A nanobody against the SOS response associated peptidase of Nitrosomonas, followed change by change

The target is the SOS response associated peptidase (SRAP) from Nitrosomonas, or possibly one domain of it. The binder is a nanobody, a single antibody domain of 118 residues that meets its target through three loops, CDR1 to CDR3, and here also through parts of its framework. Every structure and every outcome below is computed, not measured, so an effect on binding is always a model's forecast. Each trial alters one or two binder residues in the best design so far, called the parent, and a changed design becomes the new parent only if it is predicted to be better. Residues are numbered sequentially along each chain, not by an antibody scheme.

Target sequence: MCGGIEYQDQKIYFPQPGASLPVRLRDGNVTWVTWGRRKDEAIGKFPNGGWARLSSIKSGKWKPWHPRPVLIVANRFMEKDQNNESHWIPLDTSMVIQGLLAERDNELRVYVVTIATPLEYAWIHDRWPRLVRDPNPNFCSGSNNCNYSQISNKRS
Starting nanobody: QVQLQESGGGLVQAGGSLRLSCAASGTTFIFDVMGWYRQAPGKERELVAGIHKGGKTNYADSVKSRFTISRDNAKNTVYLQMNSLKPEDTAVYYCAALLLVGGMTDYWGQGTQVTVSS

Structure prediction before any mutation:
């Protein structure tokens, strides 16, 4: 499964202790949130690992953690194949990674939402991060001056 | 007209084996990727195994060591050898293929039922 991301030329490897991901909320600000729950943390507070299957979210299995959709901003993500070789996959500039924000006892964690690997990459890994359209592709930190009209001007 | 035709599905007892085949017709191009997906009732489709024309393979964790994907590039055919079958392997199995020449195009078979009885 997705083992790392690149954000602003910095690589973040999820196995590293204390790994946090850049989460962009509805206001456009980026907040760094701890990735998942590691094996050495207390069992039962959060789901183990750092990935959430889309099917598990849709079936309501995440309801105890008050799940909210968030965006994880990245330029590339990394998957390892069965030979432990790393593949760095670029995101289209209009795309971000779907995250799931989980809450328990006033603590927040972010999980990477996963799907079955698209056929193009089926030879690399069986799970893939869910990629979604970035509603703010021209990143606007704290400013309302971004022009979105060119994204949706394909009208008859 | 490119067509993918699966065969080899059916009913088998737990612990048994099946071999799925998927033959392509209607093209002379070698597919860049071929693979098998499965979907059980009420569940999302999942990747079972994929294989690149260069031979690199990938398997879902749930089937690793029990299933083997292979391909014959000259025949544009992909195979899935399924050993040590379990009831949780019961699903419709779909063959899929990707052709990059002339733009990225994927093709899907109609599916073949695999049922593993306990």
């Amino acid at each position: 499964m997705c083992g790392g991301i690149e954000y602003q030329d910095q690589k973040i490897y999820f196995p590293q202790p204390g790994a946090s991901l850049p989460v962009r909320l509805r206001d456009g600000n980026v907040t760094w949130v701890t990735w998942g729950r590691r094996k050495d943390e207390a069992i039962g507070k959060f789901p183990n690992g750092g990935w959430a299957r889309l099917s598990s979210i849709k079936s309501g299995k995440w309801k105890p953690w008050h799940p909210r959709p968030v965006l994880i901003v990245a330029n590339r993500f990394m998957e390892k194949d069965q030979n432990n070789e790393s593949h760095w996959i670029p995101l289209d500039t209009s795309m971000v990674i779907q995250g799931l924000l989980a809450e328990r006892d006033n603590e927040l964690r972010v999980y990477v939402v996963t799907i079955a690997t698209p056929l193009e990459y089926a030879w690399i890994h069986d799970r893939w991060p869910r990629l979604v359209r970035d509603p703010n592709p021209n990143f606007c930190s704290g400013s309302n001056n971004c022009n979105y009209s060119q994204i949706s001007n394909k009208r008859s | 007209q490119v067509q993918l035709q699966e065969s080899g599905g059916g009913l088998v007892q737990a612990g048994g084996s099946l071999r799925l085949s998927c033959a392509a017709s209607g093209t002379t191009f070698i597919f860049d990727v071929m693979g098998w997906y499965r979907q059980a009732p009420g569940k999302e489709r999942e990747l079972v195994a994929g294989i690149h024309k260069g031979g690199k393979t990938n398997y879902a964790d749930s089937v690793k060591s029990r299933f083997t994907i292979s391909r014959d590039n000259a025949k544009n055919t992909v195979y899935l050898q399924m050993n040590s079958l379990k009831p949780e392997d019961t699903a419709v199995y779909y063959c899929a293929a990707l052709l990059l020449v002339g733009g990225m195009t994927d093709y899907w078979g109609q599916g073949t039922q695999v049922t593993v009885s306990s």

In the starting model, the nanobody sits over a patch of the target built from a short helical stretch (A122, W123, I124), the loops on either side of it, and a nearby strand that carries the acids D81 and E85. W123 is the centre of the patch. Binder residues V33 in CDR1 and H52, K56 and N58 in CDR2 all lie against it. K56 also forms salt bridges with D81 and E85, while the N58 side chain hydrogen-bonds to Q82 and to the backbone of A122 and H125. CDR3 covers the neighbouring loop, with A96 and L98 against L119, and L98 and M104 against E120. The framework contributes as well: the Y37 side chain hydrogen-bonds to the backbone of T117 and L119, E44 touches S55, L47 rests on A122 and D126, and A60 meets D126.

Trial 1 combines K56V in CDR2 with A96S in CDR3. The pair brings a large predicted loss of affinity, and the parent stays as it is. In the parent, K56 pairs with the target's D81 and E85 and lies along W123, while A96 rests on L119. With both changes made, the model no longer finds a credible placement for the nanobody. Valine has no charge to offer the two acids, which probably contributes, but the trial cannot separate that from the effect of A96S.

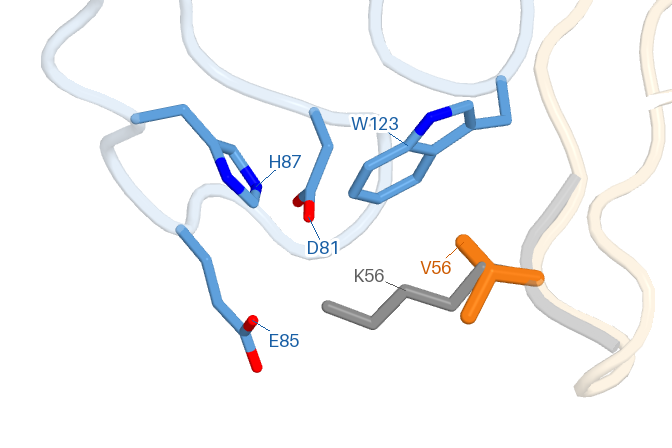
Trial 1, K56V laid onto the earlier design's pose, with the old side chain in gray, the new one in orange and the target's D81, E85, H87 and W123 in blue. Each close-up shows one of several predicted models, with close polar atoms joined by dashes; the discussion ignores those that don't recur across predictions.

Trial 2 makes a single change in CDR3, M104I. The new design is expected to bind much more weakly, so the parent is kept. M104 lies against the target's E120 at the edge of the CDR3 contact. With isoleucine there, the model again gives no trustworthy pose. Both side chains are hydrophobic and similar in size, and the contacts do not explain so large an effect.

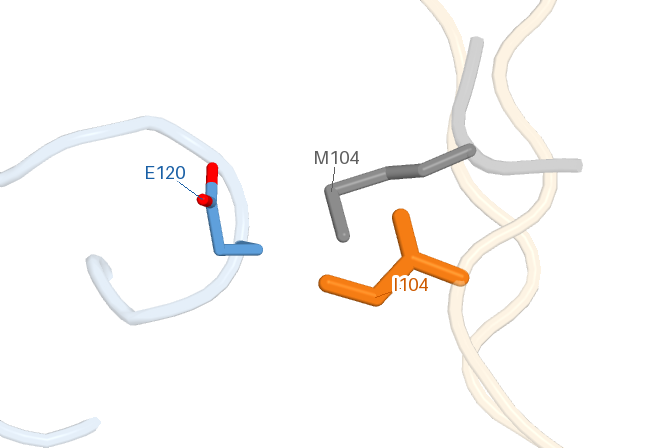
Trial 2, M104I, shown beside the target's E120.

Trial 3 turns to the end of CDR2 with Y59I. Predicted affinity rises plainly, and the design carrying I59 becomes the parent. Y59 has only marginal contact with the target's Q82 and D126. With isoleucine in its place, the backbone of residue 59 hydrogen-bonds to Q82, which may account for part of the gain. There is also a mark against the new pose: the binder's D61 now lies close to D126, and two negative charges repel each other.

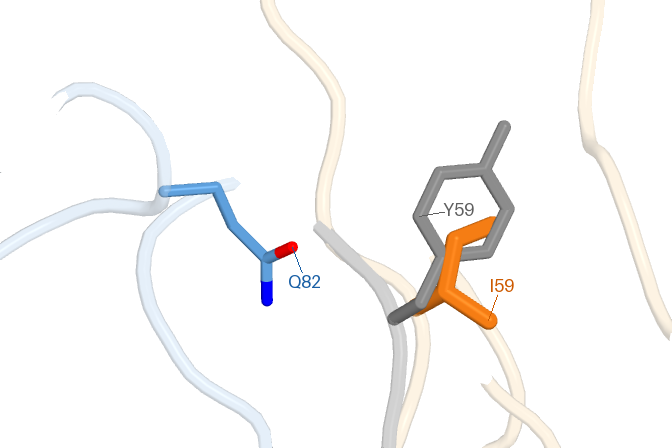
Trial 3, Y59I, shown with the target's Q82.

Trial 4 joins T57W in CDR2 to A96M in CDR3. Together they are predicted to weaken binding severely, and the parent is unchanged. T57 sits at the margin of the contact with Q82 and W123, while A96 rests on L119. The changed design has no reliable modelled pose. Both new side chains are much larger than the ones they replace, so crowding is a reasonable suspicion, though neither change can be blamed on its own.

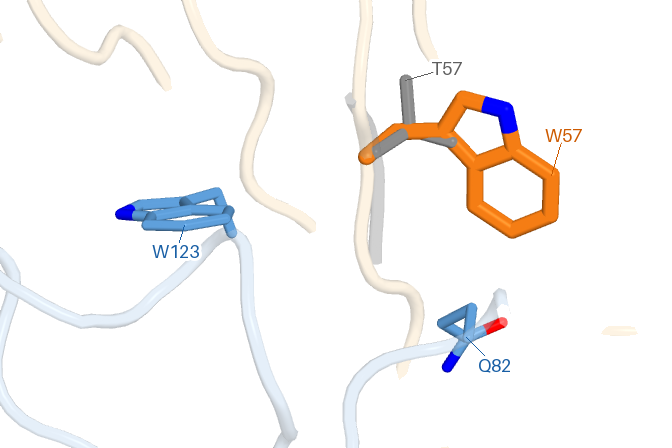
Trial 4, T57W laid onto the earlier design's pose, with the target's Q82 and W123.

Trial 5 returns to position 59 with I59L. Predicted affinity is essentially unchanged, and the parent keeps its isoleucine. In this model the backbone hydrogen bond from residue 59 to Q82 is gone, and leucine makes only slight contact with that residue. Leucine and isoleucine are equal in size and equally greasy, which fits the even result. It also suggests that the hydrogen bond by itself is not worth much in the prediction.

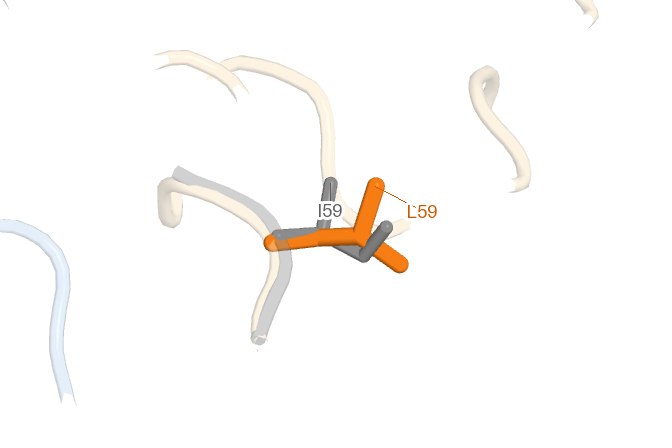
Trial 5, I59L, where no target residue is close enough to be drawn.

Trial 6 makes a small change late in CDR3, D106E. The longer acid is predicted to bind more tightly, a plain improvement, and E106 is carried forward. Both D106 and E106 lie against the target's L119, and both carry a negative charge. Glutamate is longer by one carbon, but the listed contacts are the same before and after, so they do not show where the gain comes from.

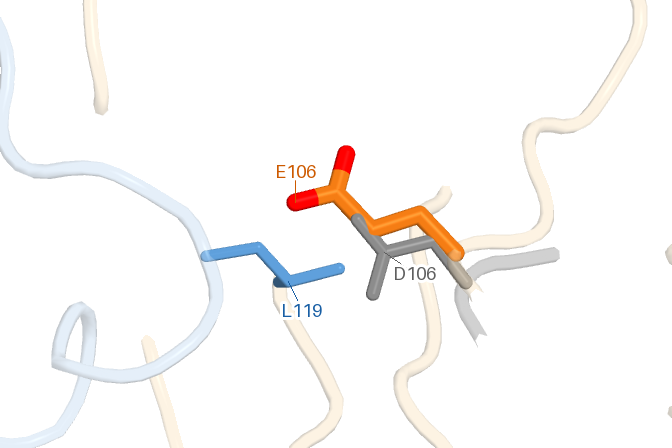
Trial 6, D106E, shown with the target's L119.

Trial 7 pairs K56R in CDR2 with M104L in CDR3. The result is a large predicted loss, and the parent stands. K56 holds the salt bridges to D81 and E85 and covers part of W123, while M104 touches E120. Arginine keeps the positive charge and leucine keeps the hydrophobic character, yet the model cannot place the changed design with any confidence. Charge and polarity therefore do not explain the failure, and the trial does not show which change matters more.

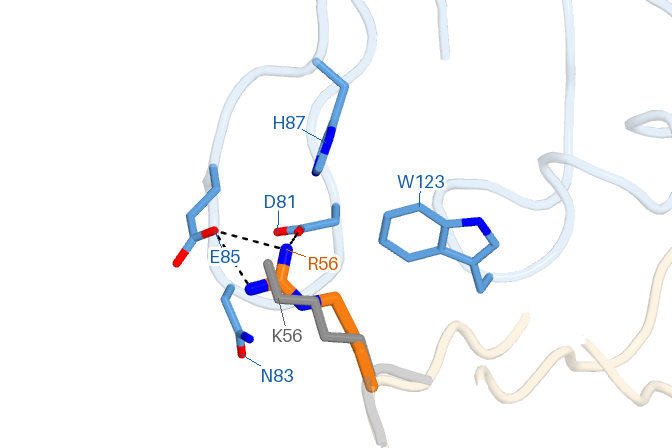
Trial 7, K56R, with the target's D81, N83, E85, H87 and W123.

Trial 8 replaces a glycine in CDR1, G35T. The design is expected to lose a great deal of affinity and is set aside. G35 has no side chain and only grazes the target's L119. Once threonine is introduced, no dependable pose remains. The likeliest reason is size: threonine adds bulk at a point where the parent has none.

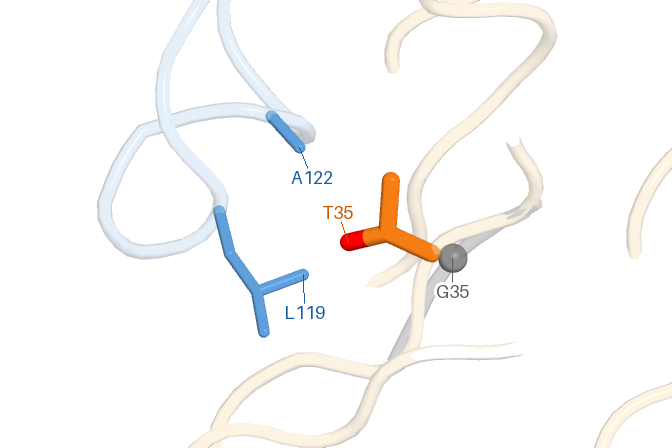
Trial 8, G35T laid onto the earlier design's pose, with the target's L119 and A122.

Trial 9 exchanges a polar CDR2 residue for a hydrophobic one, N58V. Predicted affinity stays about level, and N58 is retained. The N58 side chain hydrogen-bonds to Q82 and to the backbone of A122 and H125, and it also lies against W123, I124 and H125. Valine gives up all of those hydrogen bonds but still rests on W123, I124 and H125, and adds contact with A122 and D126. The extra hydrophobic contact may roughly offset the lost polar contact.

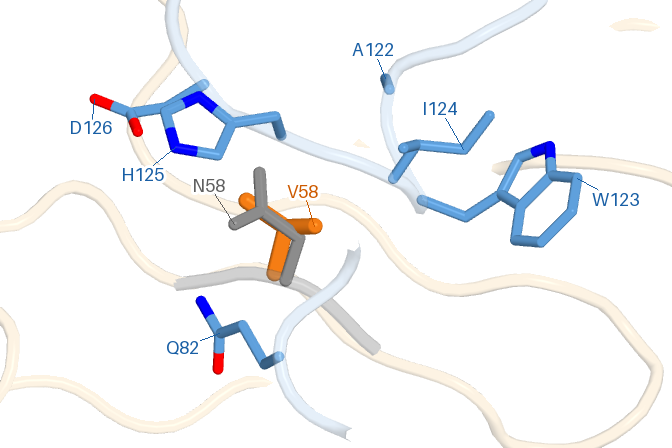
Trial 9, N58V, with the target's Q82, A122, W123, I124, H125 and D126.

Trial 10 combines I51K in CDR2 with A96G in CDR3. The pair gives a plain predicted gain, and both changes enter the parent. Residue 51 is at the fringe of the contact with W123 before and after. A96 rests on L119, whereas G96 hardly reaches it, but the binder's framework residue W108 now lies against L119 instead. That new aromatic contact may help. The contacts do not divide the credit between I51K and A96G.

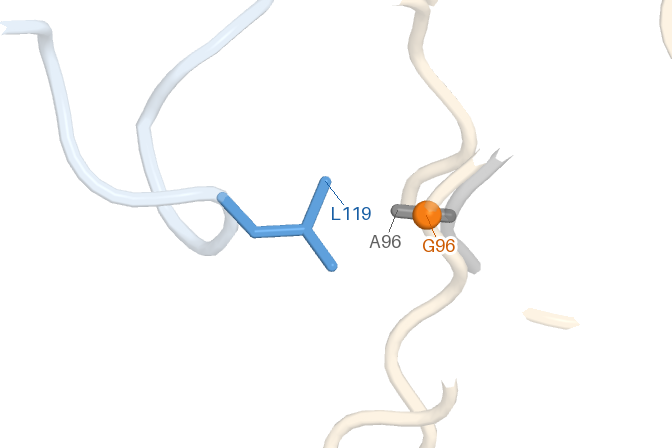
Trial 10, A96G, shown with the target's L119.

Trial 11 comes back to position 58 with N58Y. Predicted affinity falls sharply, and the parent is kept. At first sight the contacts look generous: Y58 lies against Q82, W123, I124, H125 and D126, hydrogen-bonds to D126, and is joined by a backbone hydrogen bond from I59 to Q82. The losses are N58's own hydrogen bonds and several contacts around it, namely V33 with L119, A60 with D126 and K64 with Q82. Tyrosine is much larger than asparagine or valine, so it may be pushing its neighbours out of place.

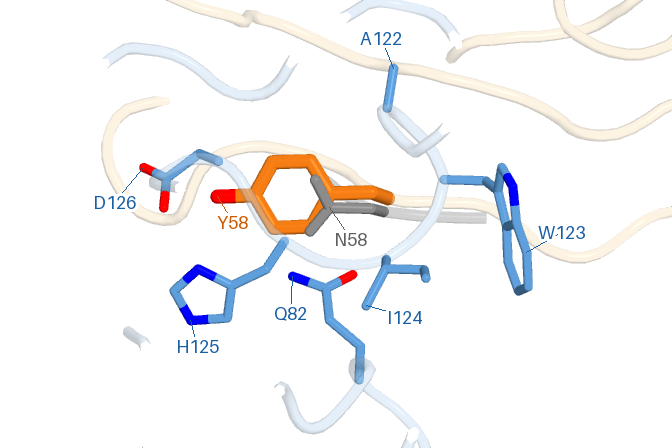
Trial 11, N58Y, with the target's Q82, A122, W123, I124, H125 and D126.

Trial 12 tests an aromatic swap in CDR2, H52F. The change is expected to reduce affinity clearly, and the parent keeps its histidine. H52 lies against W123, and so does F52, which is also aromatic but lacks the polar nitrogens. Elsewhere, V33 loses its contact with L119. That loss is the only difference in the contacts, and it is uncertain whether it accounts for the result.

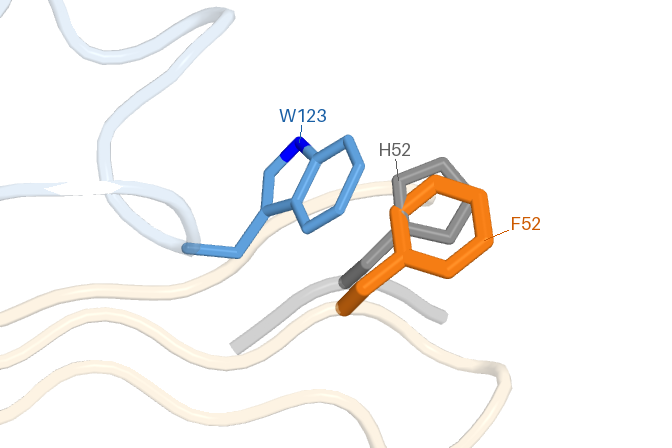
Trial 12, H52F, shown with the target's W123.

Trial 13 tries a flexible side chain at the same place, H52M. Here the prediction barely moves, and H52 stays in the parent. M52 still covers W123, although V33 again loses L119 and K56 loses its salt bridge with D81. More contacts disappear than with phenylalanine, yet the forecast is milder, so a count of lost contacts does not explain the difference between the two variants.

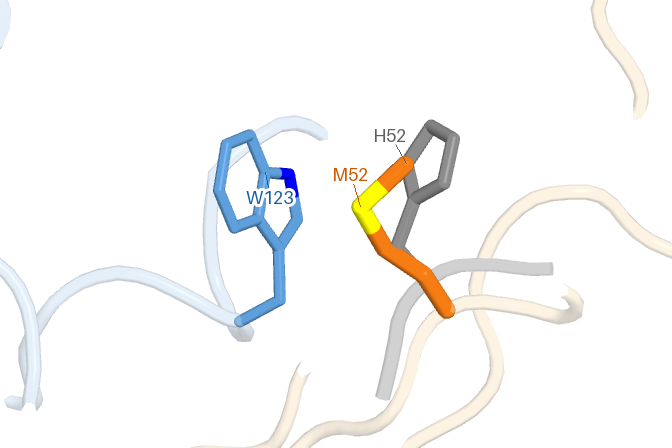
Trial 13, H52M, shown with the target's W123.

Trial 14 makes two CDR2 changes, K56S and I59Y, the second restoring the tyrosine of the starting design. The pair is predicted to bind more weakly, by a clear margin, and is not adopted. S56 still touches W123 but loses the salt bridges to D81 and E85, as expected of a short, uncharged side chain. Residue 59 is only at the edge of Q82 in either form. The missing charge is a probable cause, but the return to tyrosine may share in the loss.

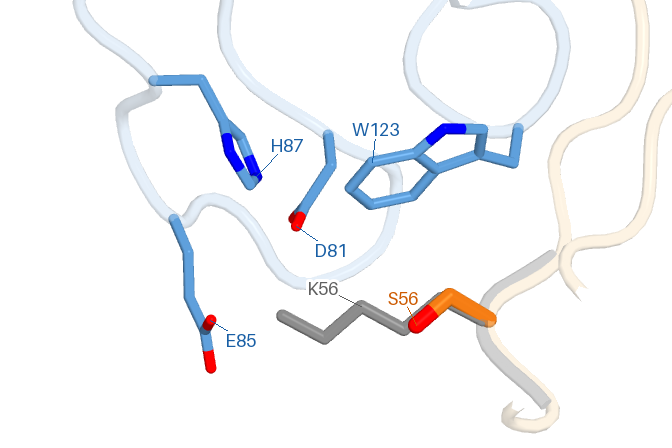
Trial 14, K56S, with the target's D81, E85, H87 and W123.

Trial 15 repeats M104I, now in a parent that also carries I59, E106, K51 and G96. This time predicted affinity is about the same, and methionine is kept. I104 has only slight contact with E120, where M104 rests against it more fully. The thinner contact appears to cost little here. The same change did far worse in the starting design, so its effect depends on the surrounding sequence, and the contacts do not say how.

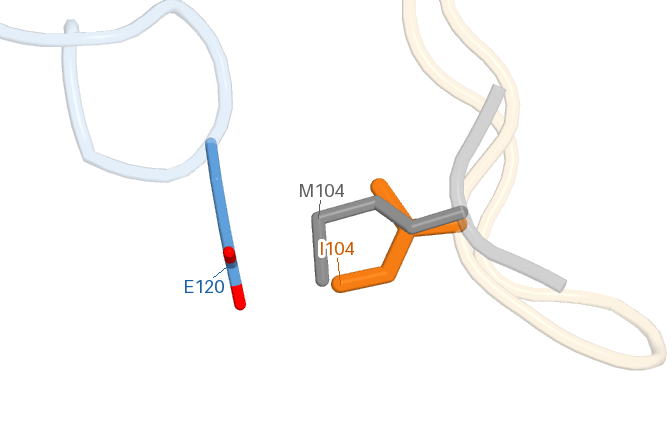
Trial 15, M104I in the later parent, shown with the target's E120.

Trial 16 enlarges a central CDR3 residue, L98F. A large drop in affinity is predicted, and the parent remains in place. L98 lies against both L119 and E120. With phenylalanine the model offers no convincing pose. Phenylalanine is hydrophobic like leucine but bulkier and flat, so a poor fit in shape is more likely than a mismatch in polarity.

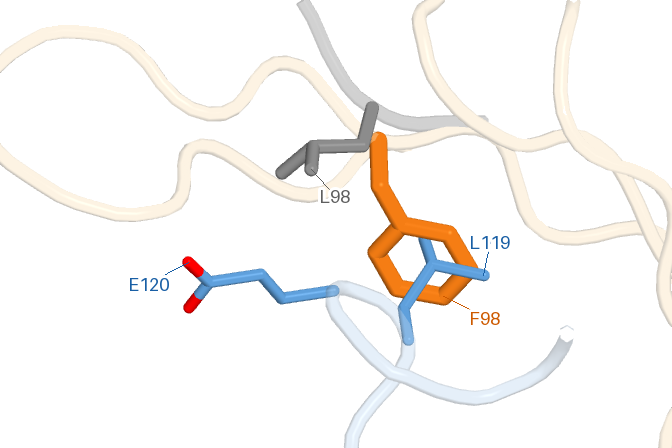
Trial 16, L98F laid onto the earlier design's pose, with the target's L119 and E120.

The best design is therefore the parent that came out of trial 10. It differs from the start by Y59I, D106E, I51K and A96G, and is predicted to bind far more tightly than the starting nanobody.

Final nanobody: QVQLQESGGGLVQAGGSLRLSCAASGTTFIFDVMGWYRQAPGKERELVAGKHKGGKTNIADSVKSRFTISRDNAKNTVYLQMNSLKPEDTAVYYCGALLLVGGMTEYWGQGTQVTVSS

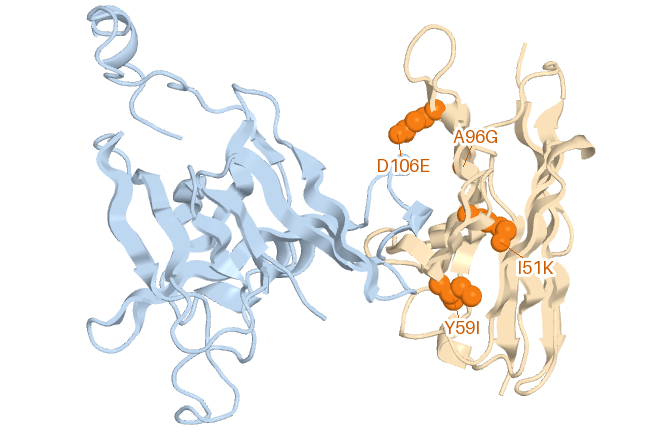
The whole final complex, with the target in pale blue, the binder in pale orange and the side chains that differ from the start as orange spheres.

In its modelled interface, K56 still bridges D81 and E85, N58 keeps its hydrogen bonds, and V33, H52, K56 and N58 still surround W123. The contact with L119 is broader than at the start: V33, E106 and W108 now join L98 and Y37 there, while K64 adds a hydrogen bond to Q82.

For this target, the predictions favor a binder that covers W123, answers the acids beside it and fits closely around L119. Position 56 seems to want lysine, which can pair with D81 and E85 while lying on W123; valine, serine and arginine all did worse, though always alongside a second change. Position 58 accepts asparagine or a compact hydrophobic residue such as valine, but not tyrosine. At position 52, histidine and methionine are predicted to serve equally well, and phenylalanine less so. Position 98 favors leucine over phenylalanine, and position 35 favors glycine over threonine, so added bulk at either place is best avoided. Position 59 favors isoleucine or leucine; tyrosine was worse than isoleucine in the starting design, and its later return came with another change. Position 106 favors glutamate over aspartate. Glycine at 96 is supported only together with lysine at 51, and the serine and methionine tried at 96 also came with partners, so that advice is tentative. Position 104 tolerates isoleucine in the final setting but not in the original one, which is a reason to test a change again once its surroundings have changed.